Q: A glutamate sits among hydrophobic side chains at this site on the target, a VWFA domain-containing protein from Clupeocephala. What suits such a surface?

The target sequence is: MRLISAVLLLSSVCSAQFQQCDREAGKPYRDCPVDVYIVLDTSESVALRYKPYGSLVDRIKKFTLDFADQLNSRHFGCARDLVWSLGVLHYSDEVKIVSELTSMGETIEKDRLKKAVQEIRYIGKGTHTDCAISAATGQLITGSPLHGNKYMVVVTDGHPFDGYKEPCGGISYAVSEARGMDIKIFAVAITPAHMDIRLSAIASDIPYVYNLTATSNDPRLVRNTIDTIVSLIYKDSEDLCCSYECKVNIFSF

The starting minibinder is: MSEQQEKENEEEAEALKAWLKLLMKGEVNKMYEEISNYKGPGQENAKKLKKKAQYLVDAGDDEEKRNESTRAALHLLRKFLKKSM

Predicted structure:
């Protein structure tokens, strides 16, 4: 009786632990959604930084397209697949949603997002980064599982600010609200010259801001930025997707 | 937490997300109506949100009142969503 009961308990525990990883009732936890929102500073200071005017905006659009192309499905060791969704907005004194969260596992959907990014035009004066972060937070909360893996990539020149234009409560408030919703934030300098200590106030941790740039005369820096962000997201999301309860407790007998 | 309580928390979270979407679109009258007609779990939270939505409706074109009321409504929505986690 005891030997038979031990074998049945082991089988039941393995089965039950696997099913408890399902974030939707009644379904195996096969896919692990990872949701990323890109927040692009397309203010006048960015658009007019270099001649020909608008060239920096075009390079930021290219960064976004290249980023989307690197969001490939990947296996975790816990028999789950990372599945990406990407959303994009850009901002100045207004916030414009370019694409709501869109599956990167579907070619048609990825192409639709890429077309929308190509159509971005800079908006105008002002840099309402607090409003942009708040809008991206809302998009991530409403567009993904509440306990899901949520990330934000803020691409900015770090320039505040004409001093009183914080209509959405200020950057510190917007960052605190996003982090309180378990959103992790990368801060990416538009160029290497924009790498500034002020970006650290936006980022969730030092690796989420260290040496990250959306554009460079050295294209390896841009590739390294994308690879760093994707690798950090993969590593961080693996811990959530493959929690102790999902990895079956068969080794603790 | 019971399976019933977990199901009620999920139902409340979906309602809160729907209202957050309306607020982000600026559809404050519709948000107020949907909160007012809501019959699901979390009625105490819905009552607090209804009051904030009423302030948004009453703010009209007053930019400062609209911005303050929007931030207050956003804060409550995020707070209540966080509690359902």
């Amino acid at each position: 009786m005891r030997l038979i009961s031990a074998v049945l308990l082991l089988s039941s525990v393995c089965s039950a632990q696997f099913q408890q990883c399902d974030r939707e009732a009644g379904k195996p936890y096969r896919d692990c959604p990872v949701d990323v929102y890109i927040v692009l500073d397309t203010s006048e200071s960015v658009a007019l930084r270099y001649k020909p005017y608008g060239s920096l905006v075009d390079r930021i659009k290219k960064f976004t397209l290249d980023f989307a192309d690197q969001l490939n499905s990947r296996h975790f060791g816990c028999a789950r697949d990372l599945v990406w969704s990407l959303g994009v907005l850009h901002y100045s004194d207004e916030v414009k949603i370019v694409s709501e969260l869109t599956s990167m596992g579907e070619t048609i959907e990825k192409d639709r997002l890429k077309k929308a990014v190509q159509e971005i035009r800079y908006i105008g004066k002002g840099t309402h980064t607090d409003c942009a972060i708040s809008a991206a937070t809302g998009q991530l909360i409403t567009g993904s599982p509440l306990h899901g893996n949520k990330y934000m990539v803020v691409v900015t020149d770090g320039h505040p600010f004409d001093g009183y234009k914080e209509p959405c409560g200020g950057i510190s408030y917007a960052v605190s609200e996003a982090r309180g919703m378990d959103i992790k934030i990368f801060a990416v300098a538009i160029t290497p010259a924009h790498m500034d200590i002020r970006l650290s106030a936006i980022a969730s941790d030092i690796p989420y801001v260290y040496n990250l740039t959306a554009t460079s005369n050295d294209p390896r820096l841009v590739r390294n930025t994308i690879d760093t962000i994707v690798s950090l997201i993969y590593k961080d999301s693996e811990d959530l997707c493959c929690s102790y309860e999902c990895k079956v407790n068969i080794f603790s007998f | 937490m019971s399976e019933q309580q977990e199901k009620e928390n999920e139902e409340e979270a979906e309602a809160l997300k729907a209202w957050l979407k309306l607020l982000m679109k600026g559809e404050v009258n519709k948000m107020y109506e949907e909160i007012s007609n809501y019959k699901g779990p979390g009625q105490e939270n819905a009552k607090k949100l209804k009051k904030k939505a009423q302030y948004l409706v009453d703010a009209g074109d007053d930019e400062e009142k609209r911005n303050e009321s929007t931030r207050a409504a956003l804060h409550l929505l995020r707070k209540f969503l966080k509690k359902s986690m």

A: The binder begins with its first and fourth helices against two target helices and the nearby loops. All structures and binding effects here are computed, and it would take experiments to confirm them.

Q: Would p.Met24Gln + p.Asn67Met in the binder disrupt binding?

A: Yes, predicted binding is weaker. Binder Met24 originally rests on target Gly138, while binder Asn67 grazes target Pro167. The variant has no reliable pose, and neither substitution can be blamed alone. The start remains the working design.

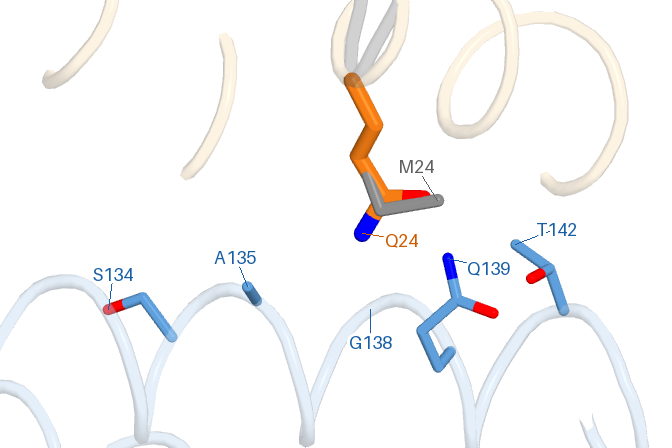
The p.Met24Gln substitution is overlaid on the earlier pose near target Gly138 and Thr142, with the old side chain gray, the new one orange and target residues blue. In every panel, a dashed line is a polar contact in that particular model; the text counts only contacts that most of the models share.

Q: Is p.Arg78Lys a neutral change?

A: No, it's predicted to be detrimental. On the binder's fourth helix, Arg78 hydrogen-bonds to the target's Ser134 backbone and forms a salt bridge with that glutamate, Glu177. Lysine yields no dependable pose, suggesting that positive charge alone is not enough.

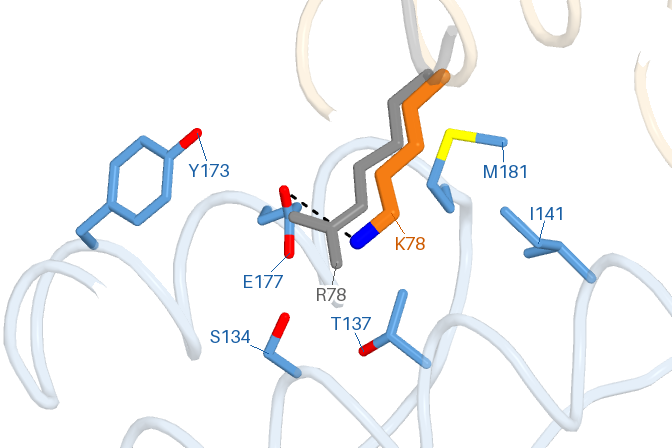
Here p.Arg78Lys appears with target Ser134 and Glu177.

Q: What's the binding outcome of p.Arg78Leu?

A: A large predicted improvement, making this the working design. Leucine gives up arginine's polar bonds but nestles against target Ile141, Glu177 and Met181. Binder Leu74 also gains contact with target Glu177, while binder Lys17 leaves target Thr142. Covering the hydrophobic patch seems worth more than the salt bridge.

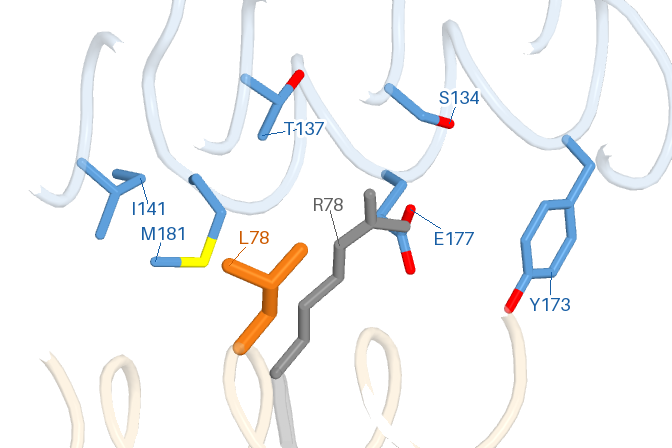
Target Ile141, Glu177 and Met181 are drawn around p.Arg78Leu.

Q: Would p.Glu3Val disrupt binding?

A: No, modelled binding looks undisturbed. Neither side chain steadily touches the target from this early point in the first helix, and the working design keeps glutamate.

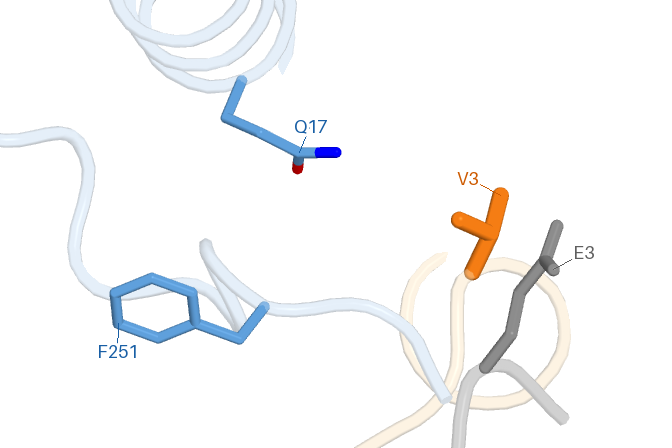
This view shows p.Glu3Val with target Gln17 and Phe251.

Q: Is p.Asn67Ile + p.Leu74Tyr neutral for binding?

A: No, it's computed to be detrimental and is dropped. Binder Tyr74 hydrogen-bonds to the backbone of target Ser134 and Gly138, but binder Leu78 loses target Ile141, and binder Ile67 only brushes target Pro167, where asparagine sits more closely. The bulky ring may unsettle neighboring packing, though the two substitutions are not separated.

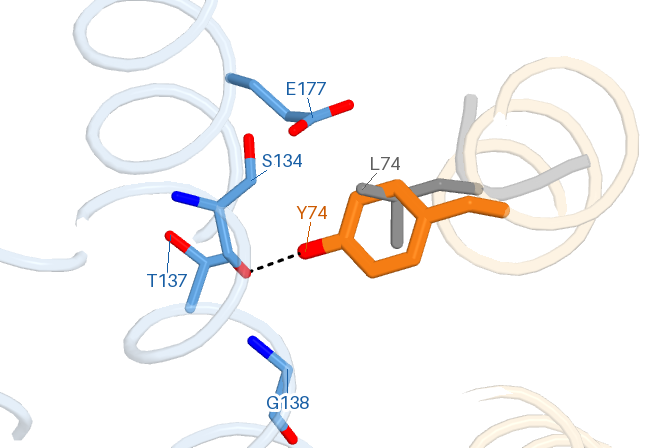
Target Ser134, Gly138 and Glu177 accompany p.Leu74Tyr.

Q: What does p.Leu81Arg + p.Lys82Gln do to binding?

A: It brings a large predicted reduction, with no trustworthy pose. In the working design, Leu81 lightly touches target Ile141 and Met181, while binder Lys82 bonds to the target's Gly180 backbone and pairs with its Asp182. Adding charge beside a hydrophobic patch could hurt, as could removing the salt bridge.

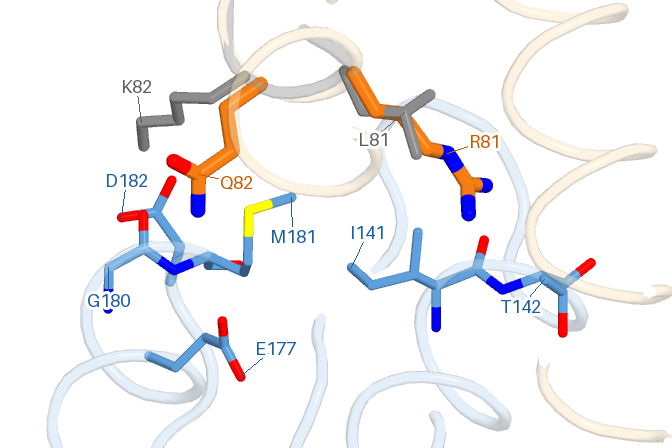
The p.Leu81Arg + p.Lys82Gln pair is overlaid on the earlier pose near target Ile141, Met181 and Asp182.

Q: Would p.Ser2Pro + p.Lys82Arg disrupt binding?

A: Yes, binding is expected to weaken, so neither is kept. Binder position 2 has no steady target contact either way, and binder Arg82 retains lysine's hydrogen bond and salt bridge. The contacts don't explain this loss.

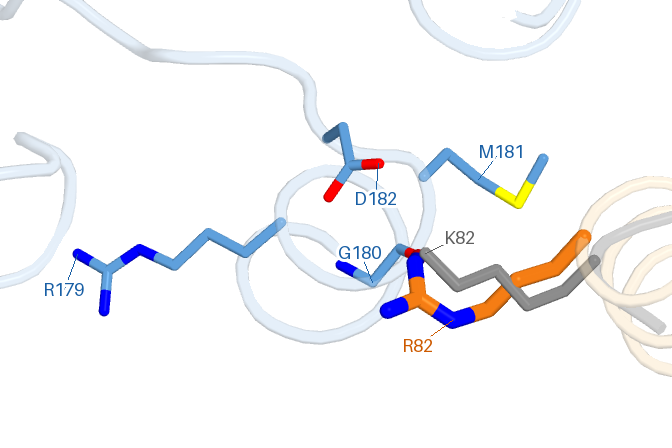
Here p.Lys82Arg is shown beside target Gly180, Met181 and Asp182.

Q: Is p.Glu6Gln a neutral change?

A: Yes, neutral in the prediction. It removes a charge from a first-helix position with no lasting target contact, and the working design stays as it is.

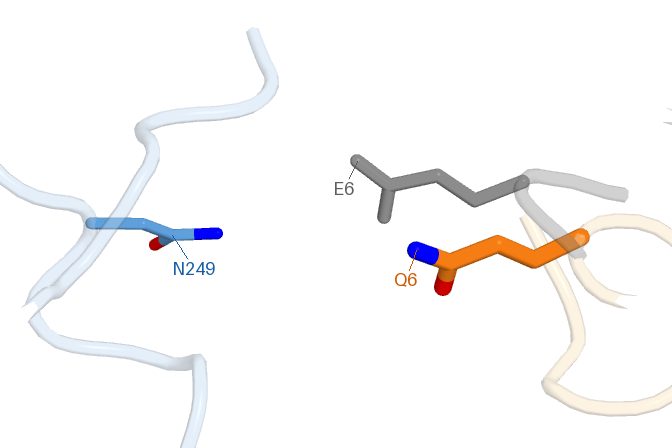
Target Asn249 is drawn with p.Glu6Gln.

Q: What's the binding outcome of p.Glu6Ala + p.Leu74Gln?

A: A predicted improvement, and both carry forward. Where binder Leu74 simply leans on target Glu177, glutamine adds hydrogen bonds to it and to the target's Ser134 backbone. Binder Arg71 also picks up target Cys168. Since binder position 6 stays out of contact, glutamine is the likelier contributor, although no design isolates it.

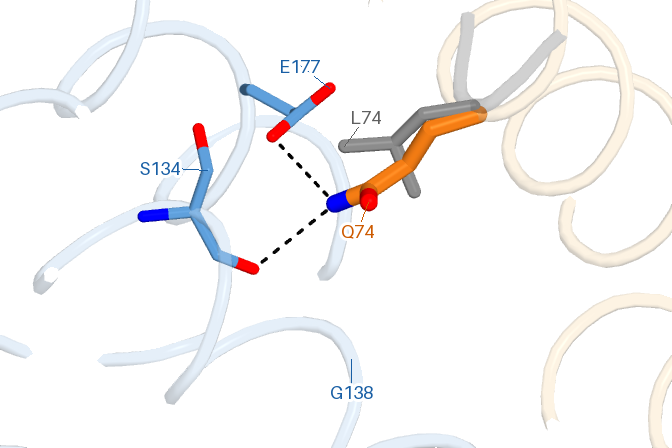
This close-up shows p.Leu74Gln with target Ser134, Gly138 and Glu177.

Q: Would p.Ala6Arg disrupt binding?

A: No, computed binding is about the same. Even arginine's long side chain finds no steady partner on the target, so alanine stays.

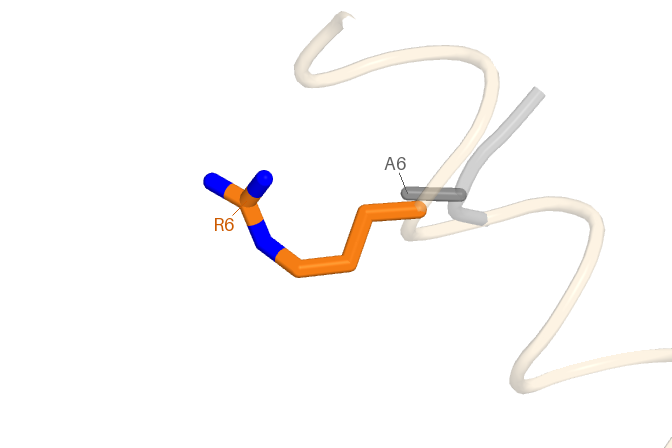
The p.Ala6Arg substitution is shown with no target residue near enough to draw.

Q: Is p.Leu78Phe neutral as far as binding goes?

A: No, it's modelled as detrimental, and leucine stays. The ring keeps target Glu177 and Met181 but trades Ile141 for Thr137 and Gly138. Binder Gln74 loses its bond to target Ser134, and binder Arg71 loses target Tyr173. Shape apparently matters here as well as hydrophobicity.

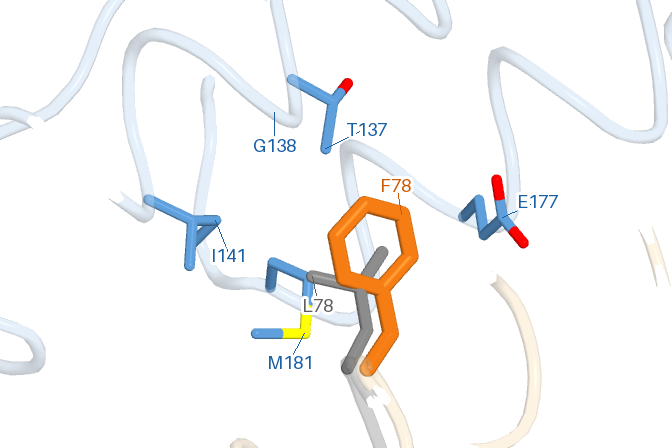
Target Thr137, Gly138, Ile141 and Met181 surround p.Leu78Phe.

Q: What happens to binding with p.Leu81Phe?

A: No meaningful shift is predicted. Phenylalanine keeps leucine's contact with target Leu146 and adds target Ile141 and Met181, while binder Lys17 swaps target Leu146 for Thr142. The added contact brings no evident benefit, and leucine is retained.

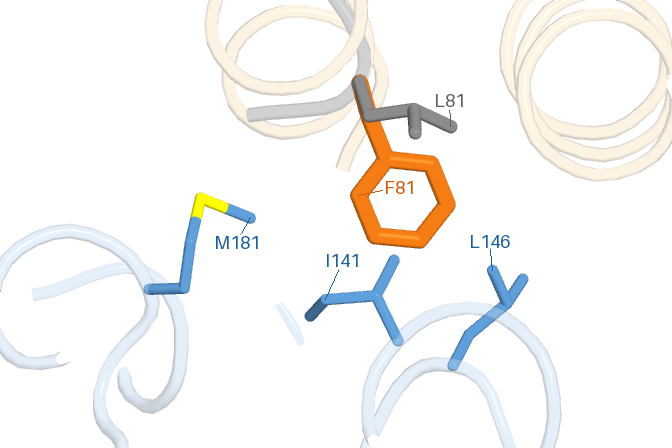
Here p.Leu81Phe appears with target Ile141, Leu146 and Met181.

Q: Would p.Ala13Val + p.Ser84Phe disrupt binding?

A: No, it enhances predicted binding, and both enter the working design. The old residues each only skim target Leu146. Binder Val13 now sits against it, and binder Phe84 hydrogen-bonds through its backbone to target His147. Binder Met85 exchanges target His147 for Met181 and Asp182, and binder Lys17 regains target Thr142. A closer fit around this target loop may explain the gain, which belongs to the pair.

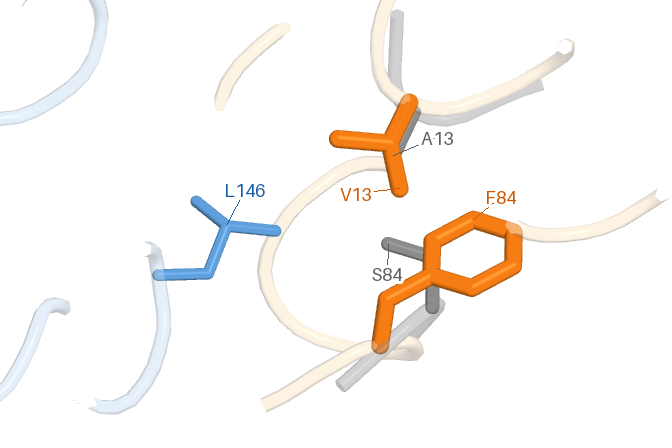
Target Leu146 is shown with p.Ala13Val + p.Ser84Phe.

Q: Is p.Ala6Gln + p.Tyr55Glu a neutral change?

A: Yes, it's expected to be neutral and is not carried forward. Neither binder position 6 nor position 55, on the third helix, holds a target contact before or after.

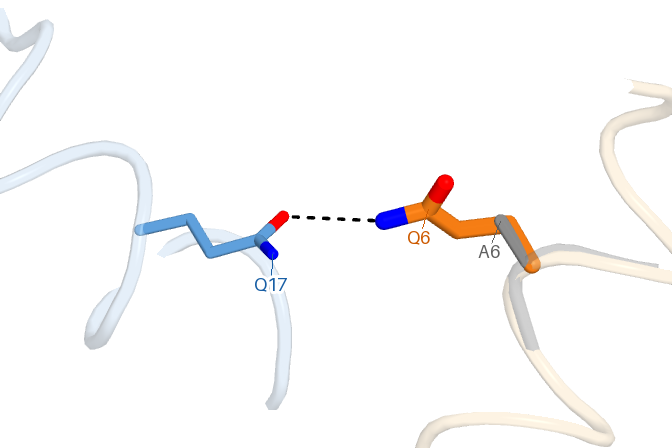
This view shows p.Ala6Gln near target Gln17, with the old binder overlaid on the new pose.

Q: What's the binding outcome of p.Val13Leu + p.Met24Arg?

A: No meaningful computed shift, so the working design stands. Binder Leu13 touches target Leu146 more lightly than valine does. Binder Arg24 keeps target Gly138 but exchanges Gln139 and Thr142 for Ala135. Binder Lys17 and Leu81 lose target Leu146, and binder Lys82 loses its salt bridge. The contacts leave it unclear why this costs so little.

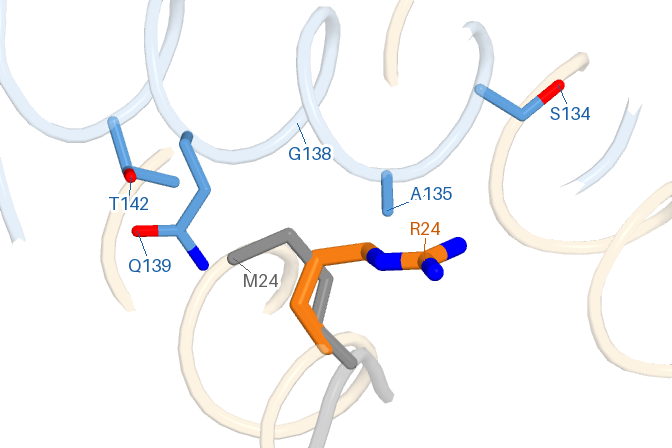
Target Ala135, Gly138, Gln139 and Thr142 are drawn around p.Met24Arg.

Q: Would p.Leu20Asn disrupt binding?

A: Yes, predicted binding falls sharply. On the binder's first helix, Leu20 lies against target Ile141 and Thr142, whereas asparagine offers only a hydrogen bond to Thr142. Binder Lys17, Gln74 and Lys82 also lose interactions, although binder His75 gains a bond to target Tyr173. The new polar bonds seem a poor replacement for hydrophobic cover.

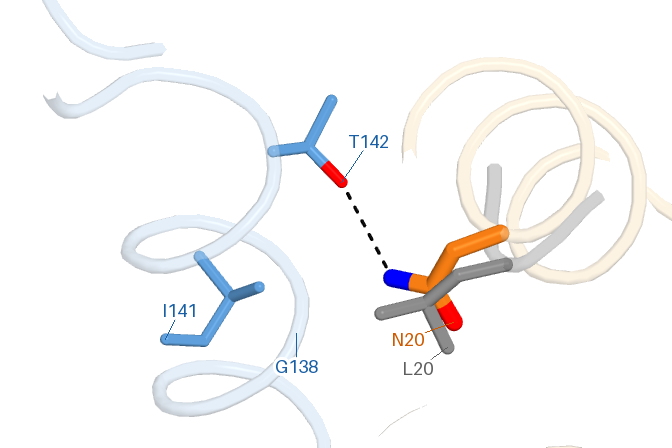
Here p.Leu20Asn is shown with target Gly138, Ile141 and Thr142.

Q: Which design ranks best overall?

A: The one carrying p.Glu6Ala + p.Ala13Val + p.Leu74Gln + p.Arg78Leu + p.Ser84Phe. Its predicted binding is far better than the start's, and its interface is modelled with confidence.

Its sequence is: MSEQQAKENEEEVEALKAWLKLLMKGEVNKMYEEISNYKGPGQENAKKLKKKAQYLVDAGDDEEKRNESTRAAQHLLLKFLKKFM

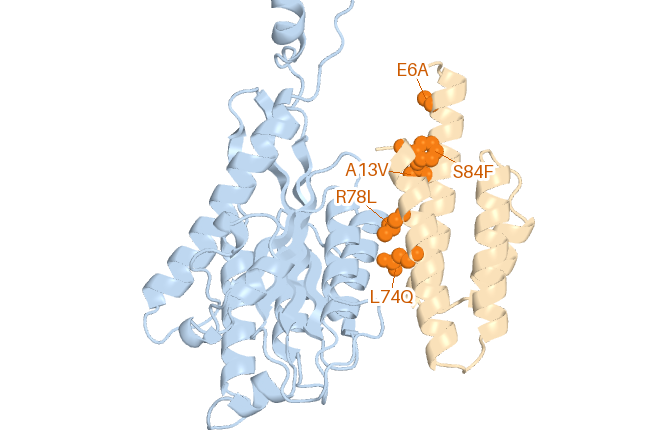
The whole final complex shows the target in pale blue and the binder in pale orange, with side chains that differ from the start as orange spheres.

Q: What does this target want from a binder?

A: The predictions favor leucines at binder positions 20 and 78, covering target Ile141 and its neighbors Thr142 and Met181. They favor glutamine at binder 74, hydrogen-bonding to target Ser134 and Glu177, and binder Val13 with Phe84 by the target's Leu146 loop, though these preferences come from paired substitutions. Binder Lys17, Met24, Arg71, Leu81 and Lys82 support the interface, with Lys82 pairing with target Asp182.

The predictions disfavor asparagine at binder 20, and a positive charge or phenylalanine at 78. Paired designs also suggest caution with binder Gln24, Tyr74, Arg81 and replacements for Lys82. Binder positions 3, 6 and 55 appear tolerant. Overall, the models favor well-fitted aliphatic side chains at the center, with polar bonds around them that leave the packing intact.